Mutations of an antibody Fv designed against a Sphingomonas PilZ domain-containing protein

Target sequence: MSVRFQEPRLATELPAAMILDEGAPIEAALVNFSRHGFRLHVEGRYQAGETFRLEVAGWPRLVGRVIWSDKGRIGCLFDEPPSGKVFTAMCASATGFDRAAF

Starting Fv, heavy and light variable domains: VH: EVQLVESGGVLVKPGGSLKLSCAASGFFLYMWAMSWVRQTPEKRLEWVATINRDGSTTYYTDDVKGRFTVSRDNARNNLFLQMSHLRSEDTGIYYCSRLMFNNAFDFWGRGTTLTVSS VL: DIQMTQSPTSLSVSVGETVTITCRISENTGNDVAWYQQKEGKSPQLLVYADDELADGVPSRFSGSGSGTQYSLKINSLQSEDFGNYYCQHHHNGVITFGGGTKVEIK

Backbone model:
């Protein structure tokens, strides 16, 4: 039986950055997300429970927690899930709107 | 950590020209729309210009249209503001700032001071 | 053109007091408001976006509220590090506008 959350995920191929405590951004790709979780493609190995800051264009800076890591992919939860209002804006941003300025 | 470091602010006579630079580090500039915001000697904040992620679209406050040009070099993580026909009311601290959705500015640089005076 | 009126222009307060700063927009645009703090000698920092969402790392003693034409920033139990200038910000029709600022200083 899977313990994965069951909410719908928005598939995307957005540029992302993973920022660890050292502060150097690591280039990543956001593959999908929901209000509670997301998946990244990123090189390296990460342990379950590790936290990091996630940056995606136009998004507020969010904290992710690694749930699993496998061969250049990680499955993550948001440490504090975005509000419904913020999640709606994240989805709008992900569908190709470049609305950061206007 | 995100850092935005502006440079190039100096004393310039009215009618003069100047190019400001903003060096970005701690994030990938190409992912973000960016703006210039200035602060007057009276401490008022005034939006100046905005440029989208790839530089294809620019926006300006009315006061600076035709005089200022915002540009970016994503390969070098730099943002620029070319200014001409400077006026005394252009005096202030110039910040580069990073835009998030809803046009809030989530990070601001340290600022560079421009003085336009005889 | 959108006019933003921020009040009060200044406050003289003691540590531990509760402060409310108000921003009024000349018409209801349907867009939201952001708030910034600028400590003496420093750059502005985002406190609140989208009317009431706290920016990353902002203490919970700060809160934003409002809708339509009137918005507020509240500082509960003001701390010594909270003195400085505060600005509201709004966007409409490709124009970004800031309020005139509120100086919060030690009584």
């Amino acid at each position: 039986m899977s313990v994965r959350f069951q909410e719908p995920r928005l598939a995307t191929e957005l540029p992302a950055a993973m920022i660890l405590d050292e502060g150097a951004p690591i280039e990543a790709a956001l593959v999908n997300f929901s209000r509670h979780g997301f998946r990244l493609h990123v090189e390296g190995r990460y342990q379950a429970g590790e936290t990091f800051r996630l940056e995606v264009a136009g998004w507020p800076r969010l904290v992710g927690r690694v749930i699993w890591s496998d061969k250049g992919r990680i499955g993550c939860l948001f440490d504090e899930p975005p509000s419904g209002k913020v999640f709606t804006a994240m989805c709008a941003s992900a569908t190709g709107f470049d609305r950061a300025a206007f | 950590e995100v850092q935005l470091v502006e440079s190039g602010g100096v004393l310039v006579k009215p009618g003069g020209s100047l190019k400001l630079s903003c060096a970005a580090s701690g994030f990938f500039l190409y992912m973000w729309a960016m703006s210039w915001v200035r602060q007057t000697p009276e401490k008022r904040l005034e939006w100046v210009a905005t440029i989208n992620r790839d530089g294809s679209t620019t926006y300006y406050t009315d006061d600076v249209k035709g005089r200022f040009t915002v540009s970016r070099d994503n390969a070098r993580n730099n943002l620029f503001l070319q200014m001409s026909h400077l006026r005394s009311e252009d005096t202030g601290i110039y910040y580069c700032s990073r835009l998030m959705f809803n046009n809030a500015f989530d990070f601001w640089g340290r600022g560079t001071t421009l003085t336009v005076s005889s | 053109d959108i006019q933003m009126t921020q009040s009060p222009t200044s406050l003289s307060v003691s540590v531990g007091e509760t402060v409310t700063i108000t921003c009024r927009i000349s018409e209801n645009t349907g867009n939201d408001v952001a708030w910034y703090q600028q400590k003496e000698g420093k750059s502005p920092q985002l406190l609140v976006y989208a009317d009431d969402e706290l920016a990353d790392g902002v203490p919970s003693r700060f809160s934003g509220s409002g809708s339509g034409t009137q918005y507020s920033l509240k500082i509960n139990s003001l701390q010594s590090e909270d003195f400085g200038n505060y600005y509201c910000q709004h966007h409409h029709n490709g124009v970004i506008t800031f309020g005139g600022g509120t100086k919060v200083e030690i009584k």

The site spans the target's strand residues P15–A17, I26–E27 and E55–V56, the A57–R61 loop, a helix bearing K85, V86 and A89, and the C-terminal stretch D98–F102. At the start, heavy CDR-H1 lies against the strands, CDR-H3 against the loop and helix, and light CDR-L2 beside K85, while both chains surround F102.

All structures and binding outcomes here are computed predictions, not measurements. Numbering is sequential along each chain rather than by an antibody scheme. Binder residues are marked heavy or light, and unmarked residues are the target's. Each variant is built on and compared with the reference, the best design up to that point.

Variant 1. Predicted affinity after heavy F27R and heavy Y30H stands far below that of the reference. In the reference, heavy F27 grazes P25 and E55, and heavy Y30 hydrogen-bonds to E27. The variant has no reliable modelled placement, so its contacts are unknown. Arginine might disturb the packing of CDR-H1, and histidine is shorter than tyrosine, but neither effect is isolated. The reference is retained.

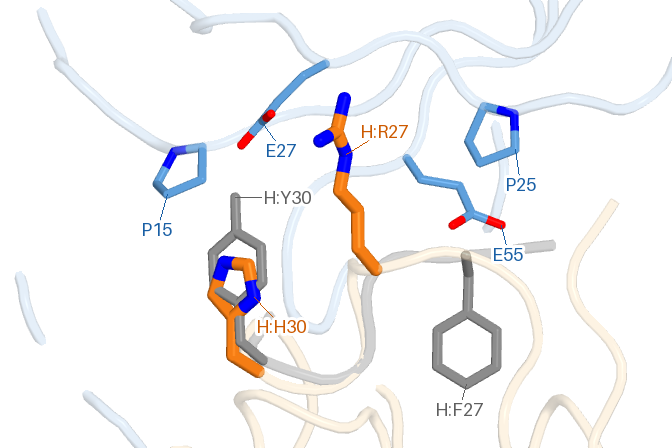
Heavy F27R and Y30H, laid onto the earlier design's pose near target P15, P25, E27 and E55, with old side chains gray, new ones orange and target residues blue. Each close-up shows one of several predicted models, with close polar atoms joined by dashes; a bond that most other predictions lack is treated as absent in the text.

Variant 2. The heavy T57K variant is predicted to keep about the affinity of the reference. Neither threonine nor lysine makes a lasting target contact from this CDR-H2 position, which probably explains why the added charge matters little. The mutation is not kept.

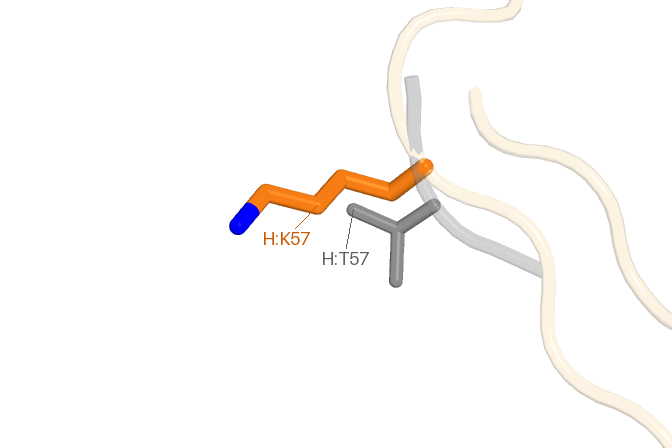
Heavy T57K, with no target residue close enough to be drawn.

Variant 3. Predicted affinity class for light D52G: essentially unaltered. The CDR-L2 aspartate forms a salt bridge with K85, whereas glycine has no steady contact. The bridge thus appears dispensable, perhaps because an exposed ion pair gains little over contact with water. The reference keeps its aspartate.

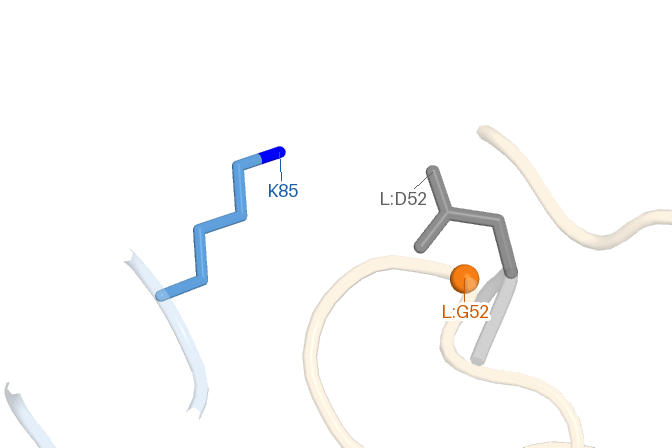
Light D52G beside target K85.

Variant 4. For heavy N52P, L99S and F101R with light I96R, the model expects binding to fall sharply. In the reference, heavy F101 makes a backbone hydrogen bond with G58 and packs against G58, W59, P60, V86 and A89. Light I96 rests on F102, heavy L99 brushes G58, and heavy N52 has no steady contact. The variant cannot be placed with confidence. Putting two arginines against largely nonpolar surfaces is a plausible cause, though the proline and serine may contribute. None is carried forward.

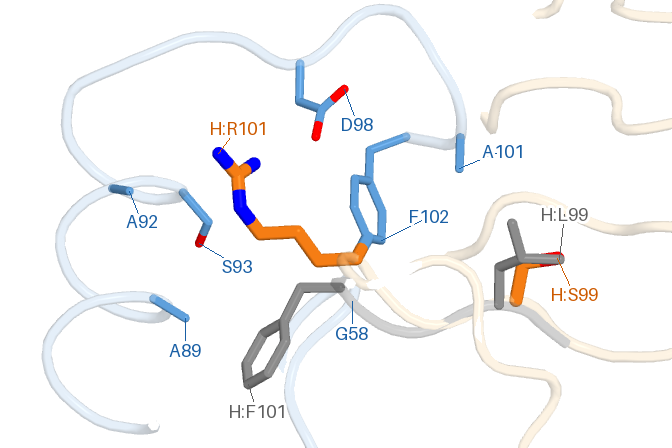
Heavy F101R and L99S with target G58, A89, A92, S93, D98, A101 and F102.

Variant 5. Heavy F27W, Y30L and R98K with light D52E render the binder much less potent in predicted binding, and no dependable complex emerges. Leucine cannot reproduce the hydrogen bond from heavy Y30 to E27, and tryptophan adds bulk near P25 and E55. The other two mutations preserve charge but change the reach of side chains that form salt bridges, heavy R98 with E55 and light D52 with K85. Their individual costs are unresolved, and all four are dropped.

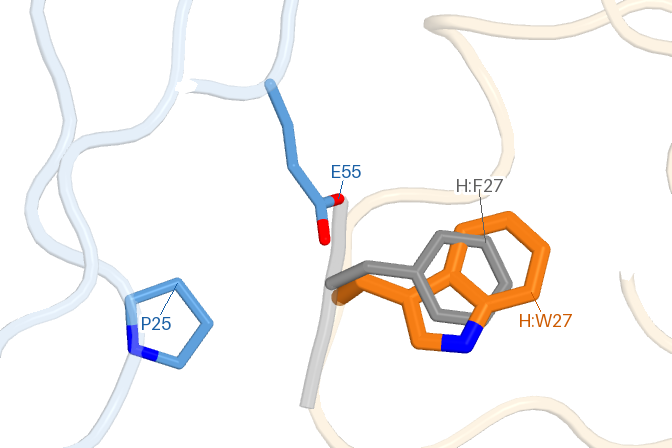
Heavy F27W near target P25 and E55.

Variant 6. After heavy R98Y and F107Y, computed affinity stands well below that of the reference. Both lie in CDR-H3, where heavy R98 pairs with E55 and heavy F107 packs against R61. The variant's placement is uncertain. Removing the charge opposite E55 seems more disruptive than adding a hydroxyl to a ring, but the two are not tested apart. The reference stands.

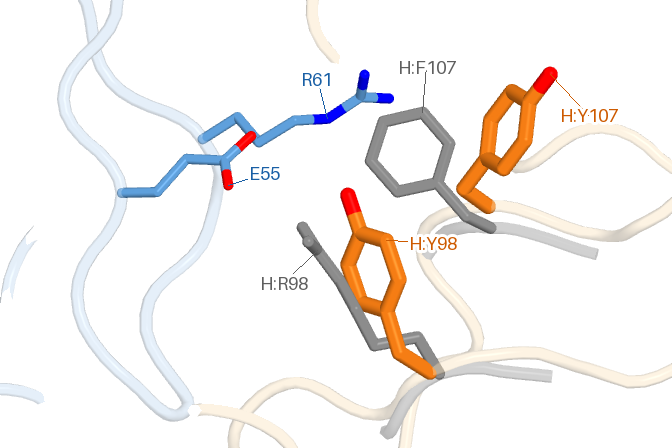
Heavy R98Y and F107Y with target E55 and R61.

Variant 7. The variant with heavy Y59W and F107Q and light Y49D and D52E is expected to lose much of its affinity for the target. It alters the aromatic contacts of heavy Y59 with F102, heavy F107 with R61, and light Y49 with P60 and V86, and lengthens the acid facing K85. No trustworthy pose results. Replacing rings with polar groups around P60 and R61 may be responsible, although no single mutation can be blamed. The set is discarded.

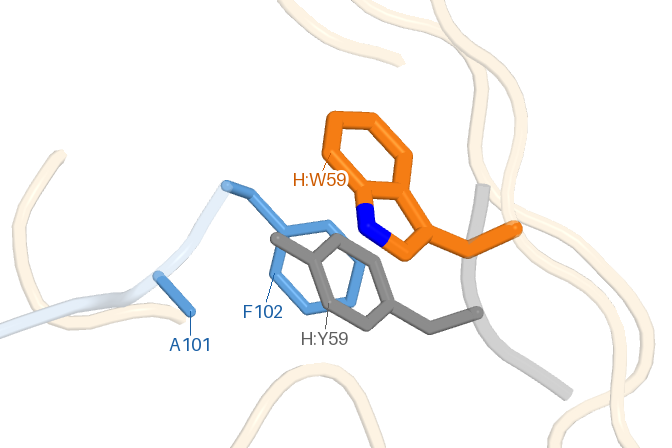
Heavy Y59W near target A101 and F102.

Variant 8. Predicted affinity class for heavy Y30F and R53K: about the same. Phenylalanine loses the hydrogen bond to E27 and only skims that residue. Lysine gives up the salt bridge from heavy R53 to D98 and lightly touches A57. Neither polar contact appears essential, so the lost E27 hydrogen bond alone is unlikely to explain variants 1 and 5. The reference is unchanged.

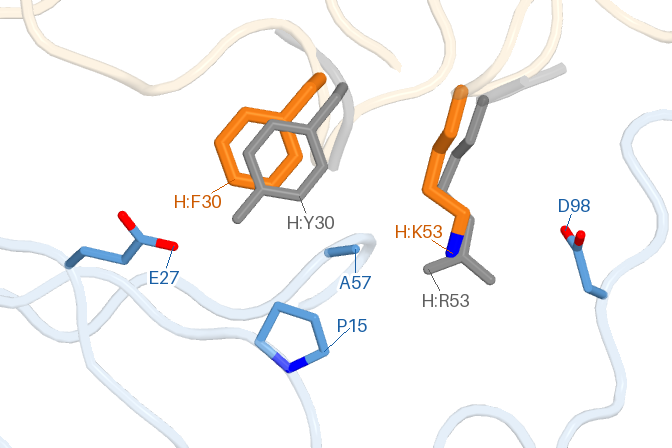
Heavy R53K and Y30F with target P15, E27, A57 and D98.

Variant 9. For light G94V, the model expects binding to hold. Glycine at this CDR-L3 position scarcely reaches F102, while valine packs against it. The position has room for a side chain, but the extra nonpolar contact brings no clear benefit, and valine is not adopted.

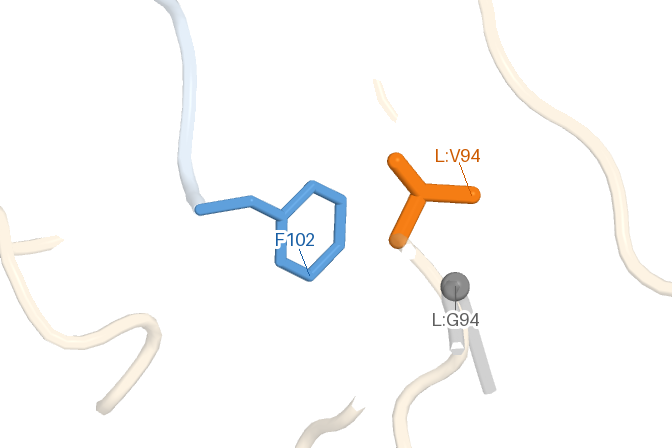
Light G94V beside target F102.

Variant 10. Heavy M31T, A33R, T50V and N103Y make the binder far less potent in predicted binding, with no reliable pose. In the reference, heavy M31 packs against P15, A16 and V56, heavy T50 meets F102, and heavy N103 hydrogen-bonds to the A101 backbone; heavy A33 has no steady contact. Threonine may be too short to stand in for methionine, and arginine or tyrosine may crowd the interface. These possibilities remain unseparated, and none of the mutations is kept.

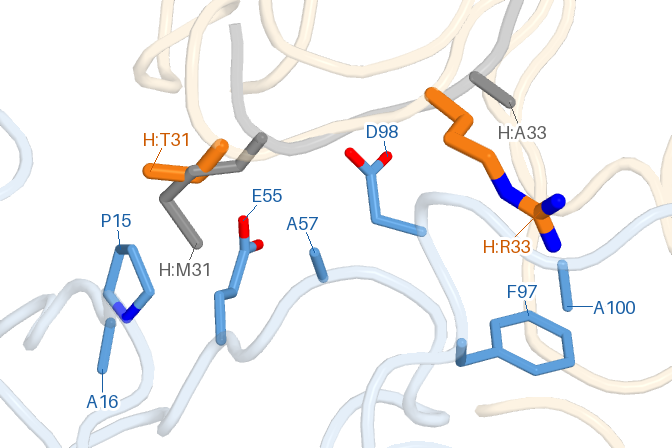
Heavy M31T and A33R with target P15, A16, E55, A57, F97, D98 and A100.

Variant 11. Modelled affinity after heavy D106E and light G94Y stands above that of the reference. Heavy D106, in CDR-H3, only grazes W59. Glutamate, longer by a methylene, packs against P60 and hydrogen-bonds to the R61 backbone, so its added reach plausibly helps. Light Y94 packs against F102, which glycine hardly touched. The gain belongs to the pair, and this variant becomes the reference.

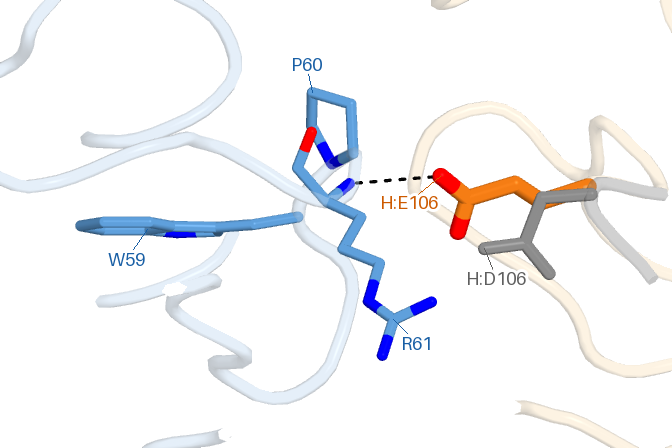
Heavy D106E with target W59, P60 and R61.

Variant 12. The light E53T and Y94G variant is predicted to retain roughly the affinity of the reference. Threonine keeps the contact with V86 but loses the glutamate's hydrogen bond to S83 and its packing on K85. Glycine gives up most contact with F102. Elsewhere, heavy R53 regains its bridge to D98, while packing is lost between heavy F101 and G58 and between light Y49 and V86. The result points to heavy E106 as the larger contributor in variant 11, though compensation is possible. Light E53 and Y94 stay.

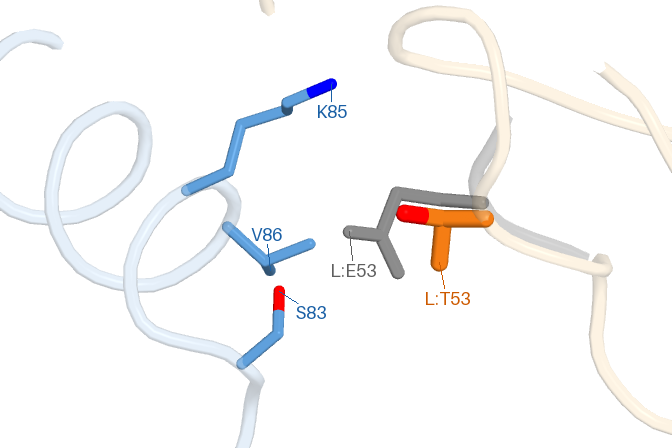
Light E53T with target S83, K85 and V86.

Variant 13. Predicted affinity class for heavy E106K and light D56N: severely compromised. The variant has no well-defined placement. Lysine cannot accept a backbone hydrogen bond as glutamate can, and it brings positive charge near R61. Asparagine removes the salt bridge between light D56 and target R53. Either change could weaken the fit to this basic patch, and both acids are retained.

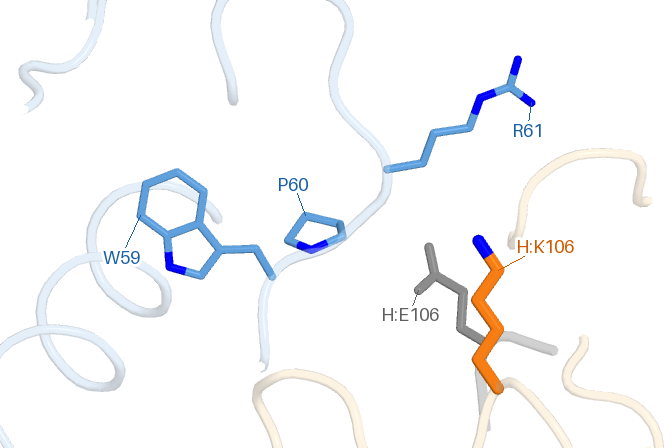
Heavy E106K with target W59, P60 and R61.

Variant 14. For heavy M100V, the model expects binding to rise. Methionine at this CDR-H3 position packs against P60, whereas valine contacts both W59 and P60. A compact, branched side chain may seat more closely against the loop. Heavy M31 also gains contact with E55 and A57, and heavy R53 bridges to D98, while heavy W32 leaves A57 and heavy N103 leaves F102. This single mutation enters the reference.

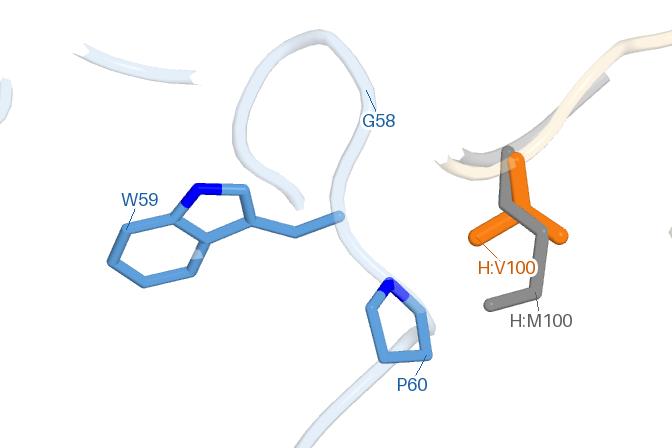
Heavy M100V with target G58, W59 and P60.

Variant 15. Heavy A33D, N52S, T57K and Y59H render the binder more potent in predicted binding. Heavy A33 had brushed A101, heavy N52 had packed on A100, and heavy Y59 on A100 and F102. None of their replacements makes a steady contact, and heavy K57 merely grazes D98. Heavy W47 and T50 also lose F102, and heavy R53 loses D98. Instead, light D32 forms a salt bridge with R99, light H91 packs on A100, and light H92 hydrogen-bonds to the F102 backbone. The gain may therefore come from the target's C-terminal stretch shifting toward the light chain, with no one mutation creditable. All four are kept.

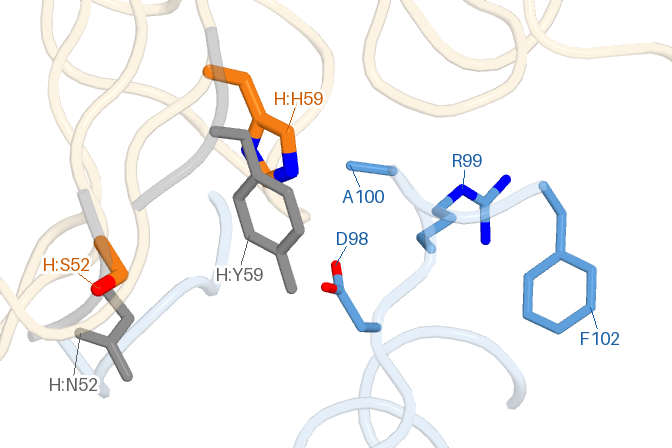
Heavy Y59H and N52S with target D98, R99, A100 and F102.

Variant 15 is the best design overall, with a confidently modelled interface and predicted binding far better than at the start. It carries heavy A33D, N52S, T57K, Y59H, M100V and D106E, and light G94Y.

Final Fv: VH: EVQLVESGGVLVKPGGSLKLSCAASGFFLYMWDMSWVRQTPEKRLEWVATISRDGSKTHYTDDVKGRFTVSRDNARNNLFLQMSHLRSEDTGIYYCSRLVFNNAFEFWGRGTTLTVSS VL: DIQMTQSPTSLSVSVGETVTITCRISENTGNDVAWYQQKEGKSPQLLVYADDELADGVPSRFSGSGSGTQYSLKINSLQSEDFGNYYCQHHHNYVITFGGGTKVEIK

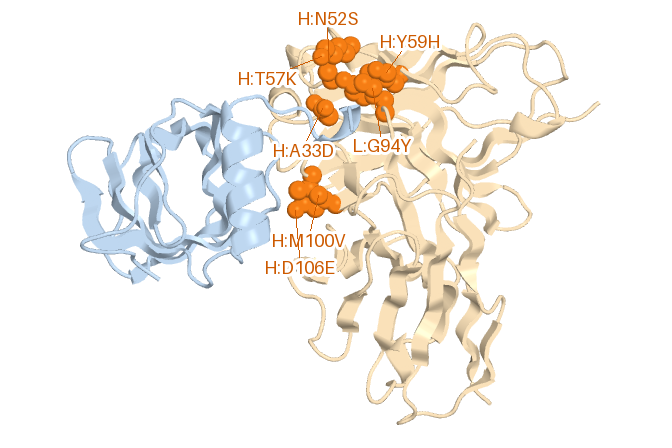
The whole final complex, with the target pale blue, the binder pale orange and side chains that differ from the start as orange spheres.

The predictions favor a binder centered on the target's G58–R61 loop and neighboring helix. Heavy 100 suits a compact hydrophobe against W59 and P60, and heavy 106 a glutamate that reaches the R61 backbone. The best design also keeps aromatic rings at heavy 101, heavy 107 and light 49, arginine at heavy 98 opposite E55, and heavy F28, Y30, M31 and W32 along the strands; these are supported by contacts or combined mutations rather than single tests. The C-terminal stretch is met by light D32 opposite R99 and by light H91, H92 and Y94, with the tyrosine now bonding to D98 and the A100 backbone.

Polar contacts to K85, S83 and E27 appear more negotiable, and extra packing on F102 shows no clear benefit by itself. The predictions disfavor sets of mutations that put charge on the nonpolar contacts, replace heavy F27 or R98, or remove the acids facing target R53 and R61.